# A nanobody on the helical face of a PTS subunit IIA

The starting design was a 121-residue nanobody that sat against two helical stretches of PTS sugar transporter subunit IIA from Acidobacteriota. All structures and binding effects described here came from computation, and none was checked by experiment.

Target sequence: MNGNGLETRLSRILDAECVRLGFRAATPDDAVERLLGPVLIREGFPPEAAASALEAIRNRERAGSTIVGNVALPHARVAGLKRIVASIGLNAEGVFESGPLATRVVLTFASPERATVEHLRFLAQVAQIFRADDVVPALLAAAGSGPGEVLEVLRARERA

Starting nanobody, numbered sequentially rather than by an antibody scheme: QVQLVESGGGLVQAGGSLRLSCTASGYTSSIVYTAWYRQAPGKERELVAAIFPLGGTYYADSVKGRFTISRDNTKNTVSLQMDSLKPEDTAVYYCNAGVARGSRLRFSEFWGQGTQVTVSS

Predicted structure:
């Protein structure tokens, strides 16, 4: 759990609308926008604030991409958030048209600007989940049954 | 500077469809979002749908499954296809766009003049 009351468990942060099956995007930048843009607006950002937050994530990714176990993890801390928000895209045939073509899962997230410890703890927990060689195959198999089953696989893989 | 011109409003019976268009001119390569808002008489303006340059979209819960926002980059046009219209969709619809100022972290907002949509029972 976390020290500031922020939720940091991936399966509790994701909901079914934030699990995109058969997901494909041209590049990682496209994926961040398609996956997280609507989530930011749902979280209460007006479109201009959501656009600013998306640019912050892309800028952070230009400084150094984060990949764990063939999962792309675009992320940043952004102003205006009150909790960690995340979205995941899955595609057995690959999620990108260009860039890392072997990648079949993209998980993008944003954290409150001042929640540095919680941000790093969340990233470490996500990395621990995806370090296992069988988690991506399990998620892709669950995708055939729907977003709820994907969330159940993630819940089974979380550790306290 | 960006100028936004809406078209496609009108009167339609409940269950019908309309397609709104918002055509942008000026420095359109700097647009970082386009949105549709609506305002019914006596109510606050509300966000209906938004689209980002690389195709991310948002819809308000009241219009999900009935409205579709799309972009034609060759014509600098953002459209709102409105299907299964209801009397409560009656409002003036406004096109809104943010235009980056230097860095893409600060924006100027531009608004169209609005187009009336009236849905009769």
């Amino acid at each position: 759990m976390n020290g500031n009351g922020l939720e940091t468990r991936l399966s509790r942060i994701l909901d079914a609308e934030c699990v995109r099956l058969g997901f494909r995007a041209a590049t990682p930048d496209d994926a961040v926008e398609r996956l997280l843009g609507p989530v930011l607006i749902r979280e209460g950002f007006p479109p201009e604030a959501a656009a600013s937050a998306l640019e912050a994530i892309r800028n952070r990714e230009r400084a150094g991409s984060t990949i764990v176990g063939n999962v792309a993890l675009p992320h940043a801390r952004v102003a205006g958030l009150k909790r960690i928000v995340a979205s995941i895209g899955l595609n057995a045939e690959g999620v990108f048209e260009s860039g890392p073509l072997a990648t079949r899962v993209v998980l993008t997230f944003a954290s409150p600007e001042r929640a540095t410890v919680e941000h790093l703890r969340f990233l470490a927990q996500v990395a621990q989940i995806f370090r296992a060689d069988d988690v991506v195959p399990a998620l892709l198999a669950a995708a055939g049954s729907g977003p709820g089953e994907v969330l159940e696989v993630l819940r089974a893989r979380e550790r306290a | 500077q960006v100028q936004l011109v809406e078209s496609g409003g009108g009167l339609v019976q409940a269950g019908g469809s309309l397609r709104l268009s918002c055509t942008a001119s000026g420095y359109t390569s700097s647009i970082v979002y386009t949105a549709w808002y609506r305002q019914a008489p006596g109510k606050e303006r509300e966000l209906v749908a938004a689209i980002f340059p690389l195709g991310g979209t948002y819809y308000a819960d009241s219009v999900k499954g009935r409205f579709t926002i799309s972009r034609d980059n060759t014509k600098n046009t953002v459209s709102l296809q409105m299907d299964s219209l209801k009397p409560e969709d009656t409002a003036v619809y406004y096109c809104n766009a943010g235009v980056a100022r230097g860095s893409r972290l600060r924006f100027s907002e531009f608004w169209g003049q609005g187009t009336q949509v009236t849905v009769s029972s």

The binder's CDR2 lay along the target's D29 to I41 stretch, making backbone hydrogen bonds to E33 and R34. Binder F52 spanned both stretches, touching target E33, G37, I41, A50, A51 and L54. CDR1 covered target P47, E48 and A51, while CDR3 reached along the second stretch to E55. From the framework, L47 touched target P47 and K64 formed a salt bridge with target E17.

Each mutant was made from, and compared with, the best design up to that point, called the baseline. All substitutions were in the binder.

## CDR2 and the acidic patch

The first substitution, G55->V, replaced a glycine whose backbone hydrogen-bonded to target E33. The variant was predicted to bind the target far worse, and no reliable bound arrangement emerged. Glycine takes little room and adopts backbone angles that branched valine resists, and either property may have mattered in this turn.

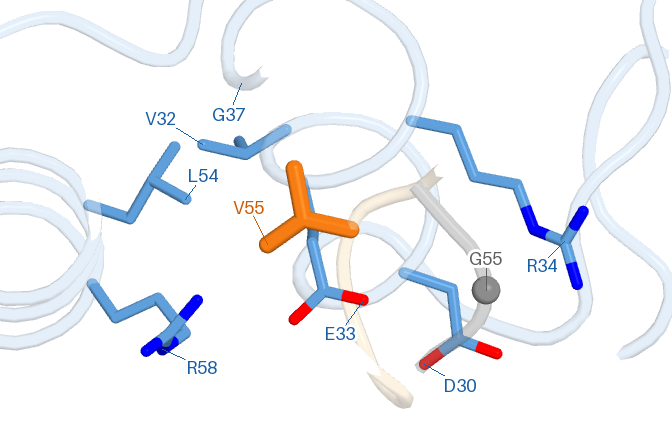
G55->V laid onto the baseline's pose, with the old residue in gray, the new in orange and target residues, including D30, E33 and R34, in blue. Here and below, any dashes link polar atoms that lie close in one sampled model; the description keeps to bonds found in a majority of the models.

The next mutant combined Y33->H, L54->Q, T57->F and L105->M. Binder Y33 had rested on target P47 and E48, and binder L54 on target D29, D30 and E33, while T57 grazed target P38 and L105 met target E55. In terms of predicted binding, the set was a large step backward. The binder could not be placed with confidence, so no one substitution could be blamed.

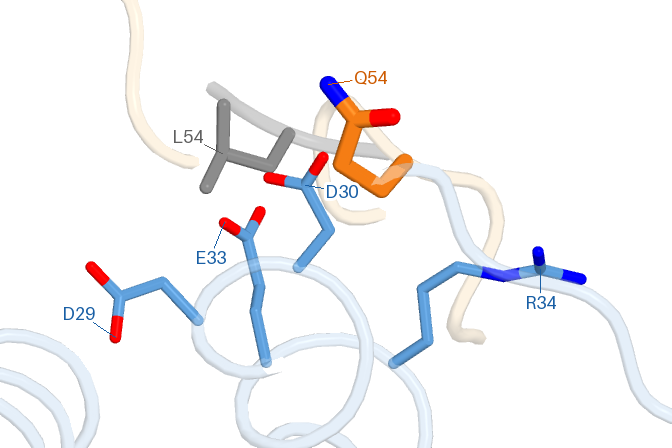
L54->Q beside target D29, D30, E33 and R34.

T57->Q put a longer polar side chain where threonine had only brushed target P38. Carrying it, the binder formed a modelled interaction that roughly matched the baseline's, and the substitution was not kept. Glutamine stayed just as peripheral, which probably left its amide without a partner.

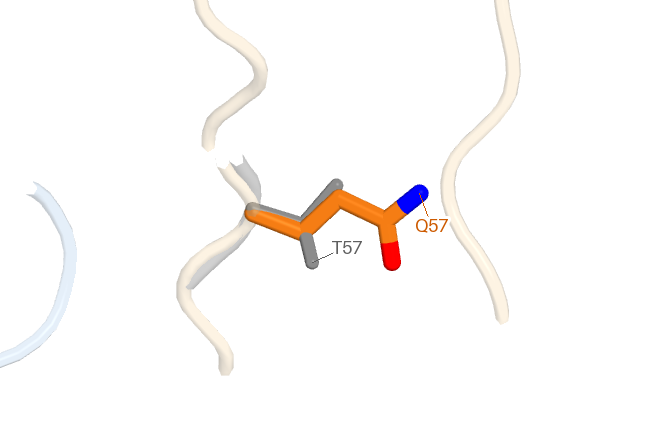
T57->Q, with no target residue near enough to be drawn.

T57->I kept the branched shape of the same threonine near target P38 but removed its hydroxyl. This substitution was expected to strengthen the complex, and it entered the baseline. Isoleucine also hardly reached P38, so the contacts did not explain the gain.

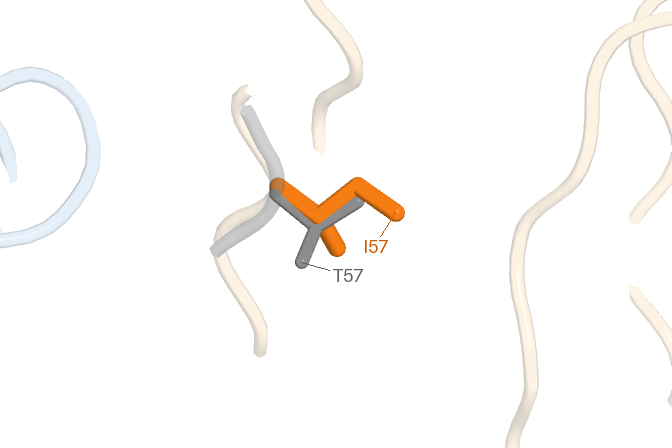
T57->I, with no target residue within drawing range.

L54->F and L105->F enlarged two leucines, the first lying on target D29, D30 and E33, the second now on target S52 and E55. The pair registered as a computed regression from the baseline. Binder F54 kept its backbone bond to target E33 but lost D29, while F105 shifted to target E55, A56 and N59. The rings may have fitted these polar surfaces less well, though their effects were not separated.

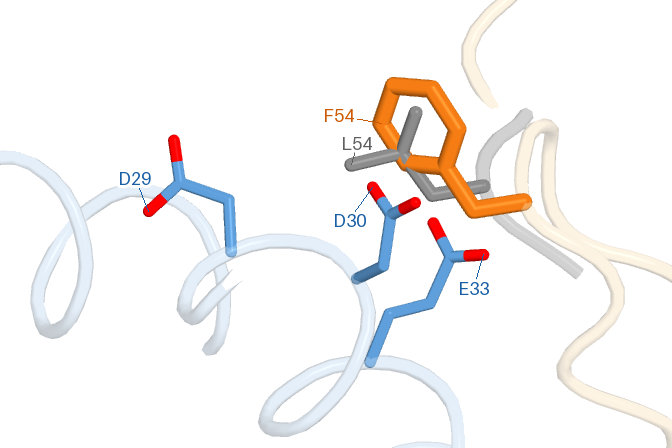
L54->F with target D29, D30 and E33.

## CDR1, CDR2 and the target's prolines

Y33->F removed the hydroxyl from the ring lying against target P47 and E48. Compared with the baseline, it was predicted to leave affinity about the same, and the baseline stood. Phenylalanine made the same contacts, suggesting that the ring did the work, as aromatic faces often do against proline.

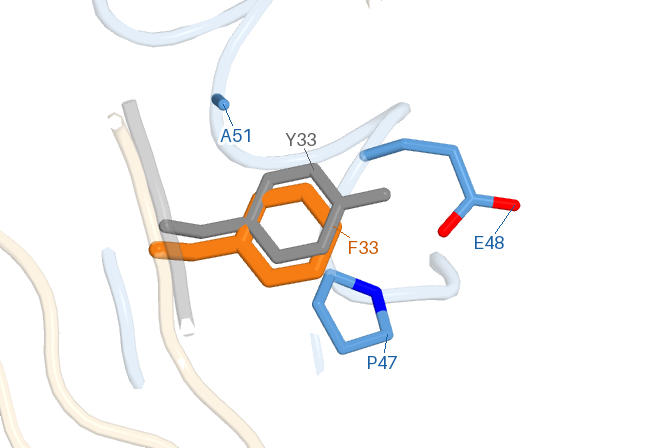
Y33->F next to target P47, E48 and A51.

L54->G and I57->P came together, removing the side chain that lay on target D29, D30 and E33 and replacing the one that skimmed target P38. This mutant was predicted to bind far worse and had no convincing bound position. Loosening the backbone at one point and constraining it at another may have distorted CDR2.

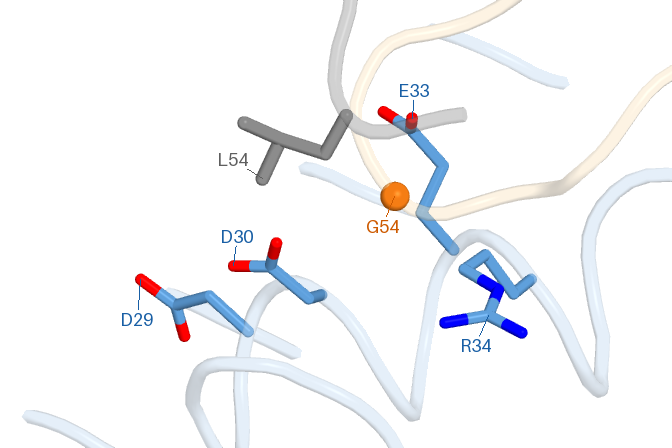
L54->G laid onto the baseline's pose, near target D29, D30, E33 and R34.

A35->L enlarged an alanine that only just reached target P47. For modelled binding, it was a long step back from the baseline. No dependable complex was obtained, perhaps because the space beside P47 was too shallow for leucine.

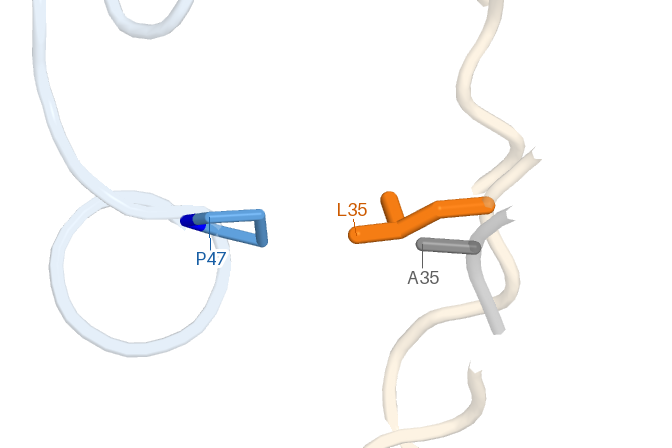
A35->L and target P47.

## Around the target's glutamates

G56->A added a methyl group to a residue whose backbone bonded to target E33, and E109->Q neutralized a carboxylate close to target E48. With both, the binder formed an interaction computed to be stronger than the baseline's, and both were carried forward. A56 retained the backbone bond and gained contact with target E33, R34 and P38, while Q109 lay against target E48 and hydrogen-bonded to it. Added packing, relief of charge repulsion or both could have accounted for the gain.

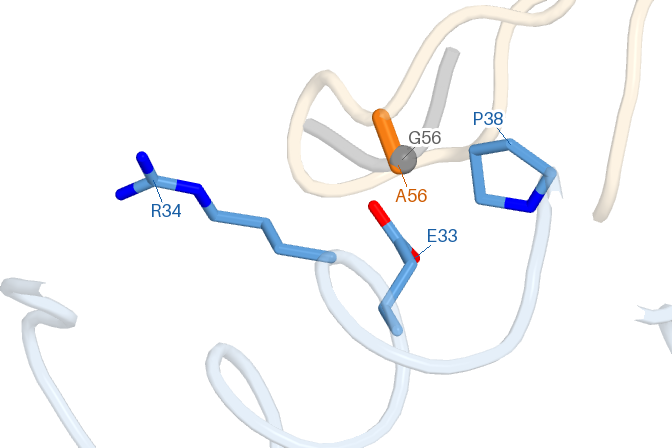
G56->A among target E33, R34 and P38.

The following mutant carried Y33->F, L54->A, Y58->W and R104->P. Binder Y33 had covered target P47 and E48, binder L54 the acidic D29, D30 and E33, and binder Y58 target P38 and I41. R104 had formed a salt bridge with target E55. The combination was expected to strengthen the complex, and it became the baseline.

F33 and W58 kept their predecessors' partners, and A54 still touched target D30 and E33 with its backbone bond intact. P104 made no lasting contact, and binder A50, F52 and A56 lost their packing on target P47, G37 and R34, respectively. The broader tryptophan may have covered its nonpolar patch better, but the contacts alone did not explain the improvement.

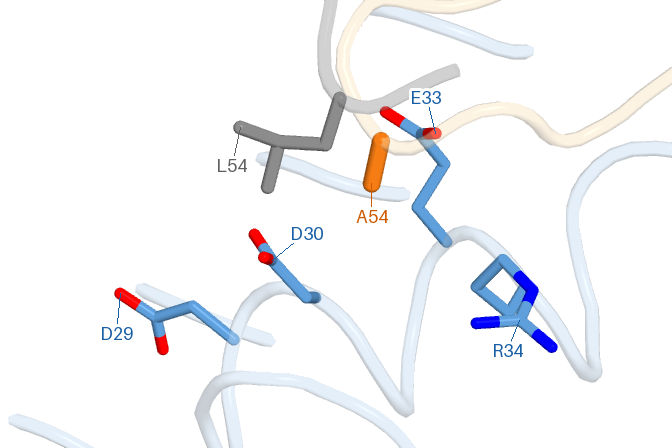
L54->A facing target D29, D30, E33 and R34.

## Binder position 33 and its neighbours

F33->W widened the ring on target P47 and E48, while A50->D put a charge on a binder residue at the fringe of target I41 and P47. The computed result was a severe regression, with no trustworthy placement of the binder. Crowding by the indole and the cost of holding a carboxylate against nonpolar residues were both plausible causes.

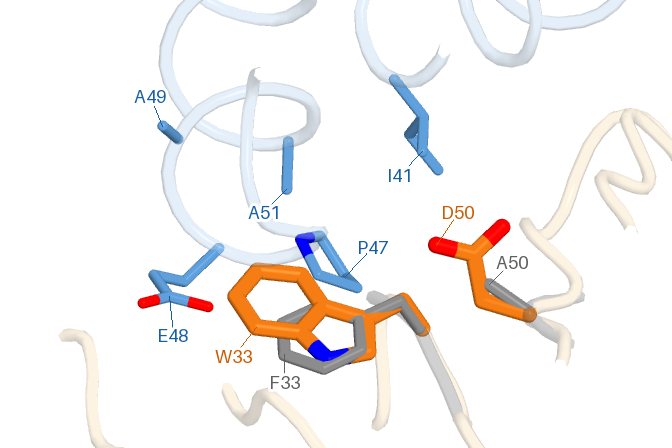
F33->W and A50->D laid onto the baseline's pose, near target I41, P47 and E48.

F33->W was then combined with A50->G, A54->P and Q109->T. Besides the same two sites near target P47, this altered A54, bonded through its backbone to target E33, and Q109, bonded to target E48. The mutant was predicted to reduce affinity sharply, and its binding mode was uncertain. Tryptophan was common to this mutant and the previous one, but proline, which lacks a backbone NH, could equally have disturbed the bonding to E33.

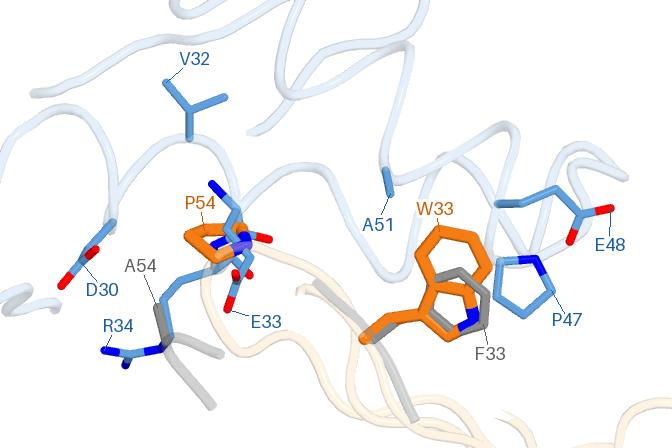
A54->P and F33->W laid onto the baseline's pose, near target D30, E33, P47 and E48.

F33->R and A54->G replaced the ring on target P47 and E48 and the methyl on target D30 and E33. The variant bound far worse in the model, and in a different pose. R33 lay against target I41 and R42 and hydrogen-bonded to their backbone, while G54 had no stable contact. The new bonds apparently did not make up for the original fit.

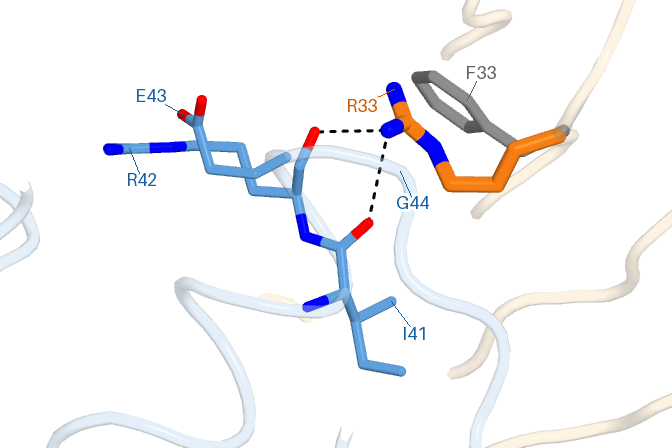
F33->R with target I41, R42, E43 and G44, the old binder laid onto the new pose.

## The CDR2 turn and its aromatic flanks

The next set was F33->L, A35->P, F52->L and G55->F. Binder F33 and, marginally, A35 had met target P47, F52 had bridged the two helical stretches, and G55 had bonded to target E33. In predicted binding, the set fell far behind the baseline, and no clear complex emerged. Losing two rings and changing backbone freedom at two other sites offered several possible causes.

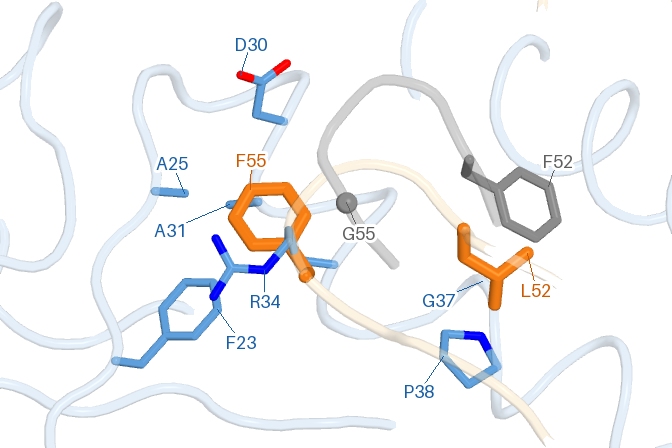
F52->L and G55->F laid onto the baseline's pose, near target D30, R34, G37 and P38.

P53->A, A54->V, G55->E and F107->R followed. Binder P53 had grazed target E33, A54 and G55 had hydrogen-bonded to it, and F107 had lain on target A51, S52 and E55. Carrying these substitutions, the binder formed a weaker modelled interaction than the baseline did.

A53 and V54 made backbone bonds to target E33, and V54 also to target R34, but E55 of the binder found no steady partner and binder A56 lost its backbone bond. R107 touched target E48 and S52 but came near the like-charged target R58. Binder V32 and F52 left target A51, although F33 gained it and F52 regained target G37. Repulsion and a rearranged turn may have outweighed the new contacts.

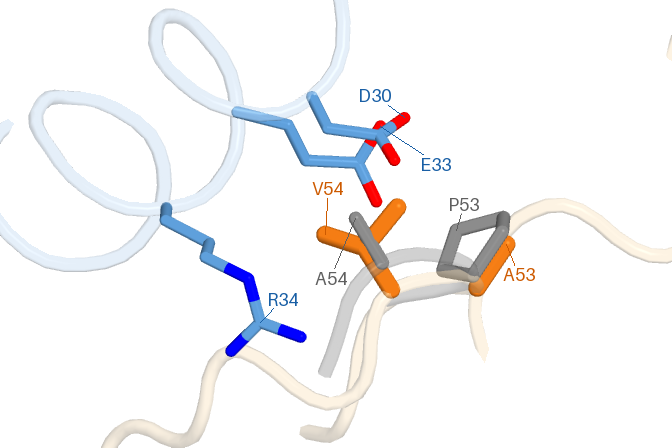
A54->V and P53->A beside target D30, E33 and R34.

Another mutant joined P53->Y and A54->L, at residues adjoining target E33, with I57->L at the edge of target P38 and W58->Q, at the ring covering P38 and I41. It was expected to weaken the complex greatly and gave no credible pose. Leucine had been accommodated at binder position 54 before, so the lost indole or the bulky tyrosine seemed a likelier cause.

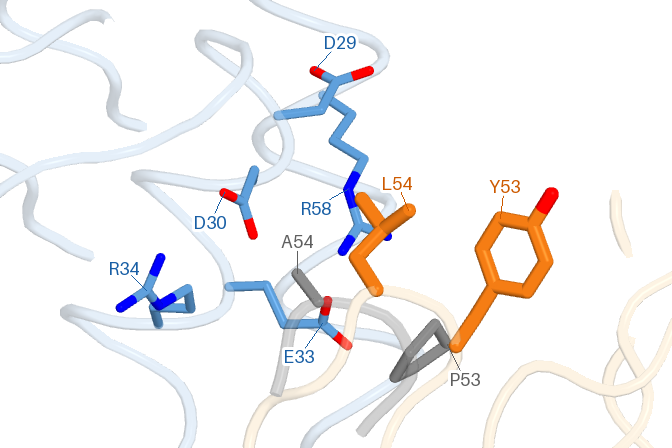
A54->L and P53->Y with target D29, D30, E33, R34 and R58.

W58->D alone exchanged the indole on target P38 and I41 for a short carboxylate. The prediction was a steep regression from the baseline, with no settled binding mode. Aspartate could offer little cover to this nonpolar patch and would be costly to strip of water, which suggested that the position needed a broad hydrophobic face.

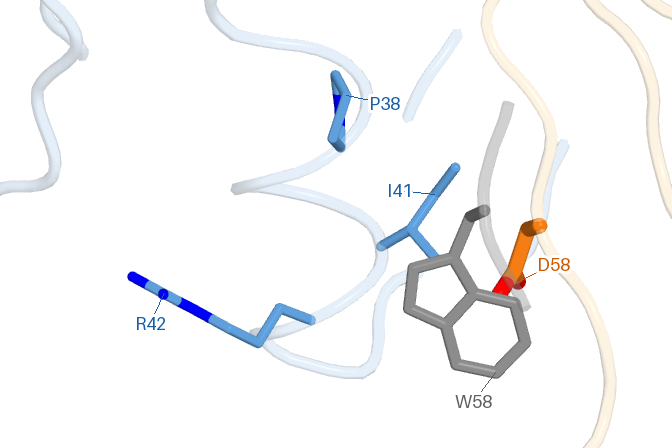
W58->D opposite target P38, I41 and R42.

F33->Y restored the hydroxyl to the ring on target P47 and E48, and A54->P replaced the alanine that touched target D30 and bonded to E33. Compared with the baseline, the pair was predicted to reduce affinity greatly, and the binder could not be reliably positioned. Since tyrosine and phenylalanine had been interchangeable earlier, proline was the likelier cause, through its rigid ring or missing NH.

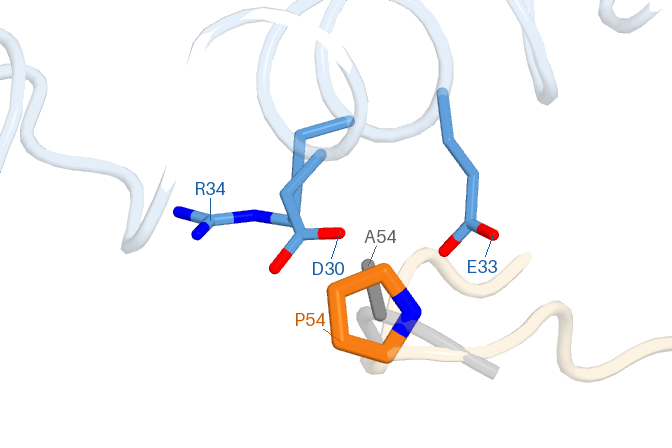
A54->P laid onto the baseline's pose, near target D30, E33 and R34.

## The whole interface

The best design carried Y33->F, L54->A, G56->A, T57->I, Y58->W, R104->P and E109->Q. It was predicted to bind far better than the starting nanobody, with a confidently modelled interface.

Final sequence: QVQLVESGGGLVQAGGSLRLSCTASGYTSSIVFTAWYRQAPGKERELVAAIFPAGAIWYADSVKGRFTISRDNTKNTVSLQMDSLKPEDTAVYYCNAGVARGSPLRFSQFWGQGTQVTVSS

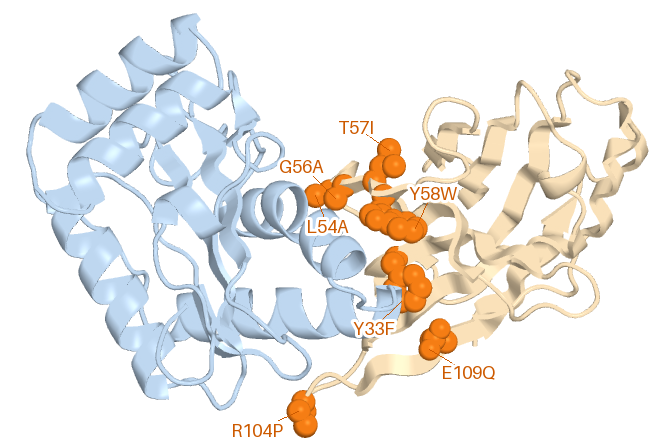
The final complex, with the target in pale blue, the binder in pale orange and the side chains that differ from the start as orange spheres.

The predictions favored a compact CDR2 turn presenting the backbone of residues 54 to 56 to target E33, with glycine at 55 and, in the best design, alanine on either side. Around it they favored aromatic side chains on nonpolar surfaces: phenylalanine or tyrosine at binder position 33 on target P47, phenylalanine at 52 between the helical stretches, and tryptophan or tyrosine at 58 on target P38 and I41. The best design also retained F107 along target A51 to E55. Isoleucine at binder position 57 helped for no evident reason, neutral glutamine at 109 appeared to suit target E48, and the salt bridge from R104 could be given up in an improved design.

The clearest things to avoid in the binder, according to the predictions, were valine at 55, leucine at 35 and aspartate at 58, each very costly on its own. Proline or glycine at 54, and tryptophan or arginine at 33, were also disfavored, though only ever alongside other substitutions.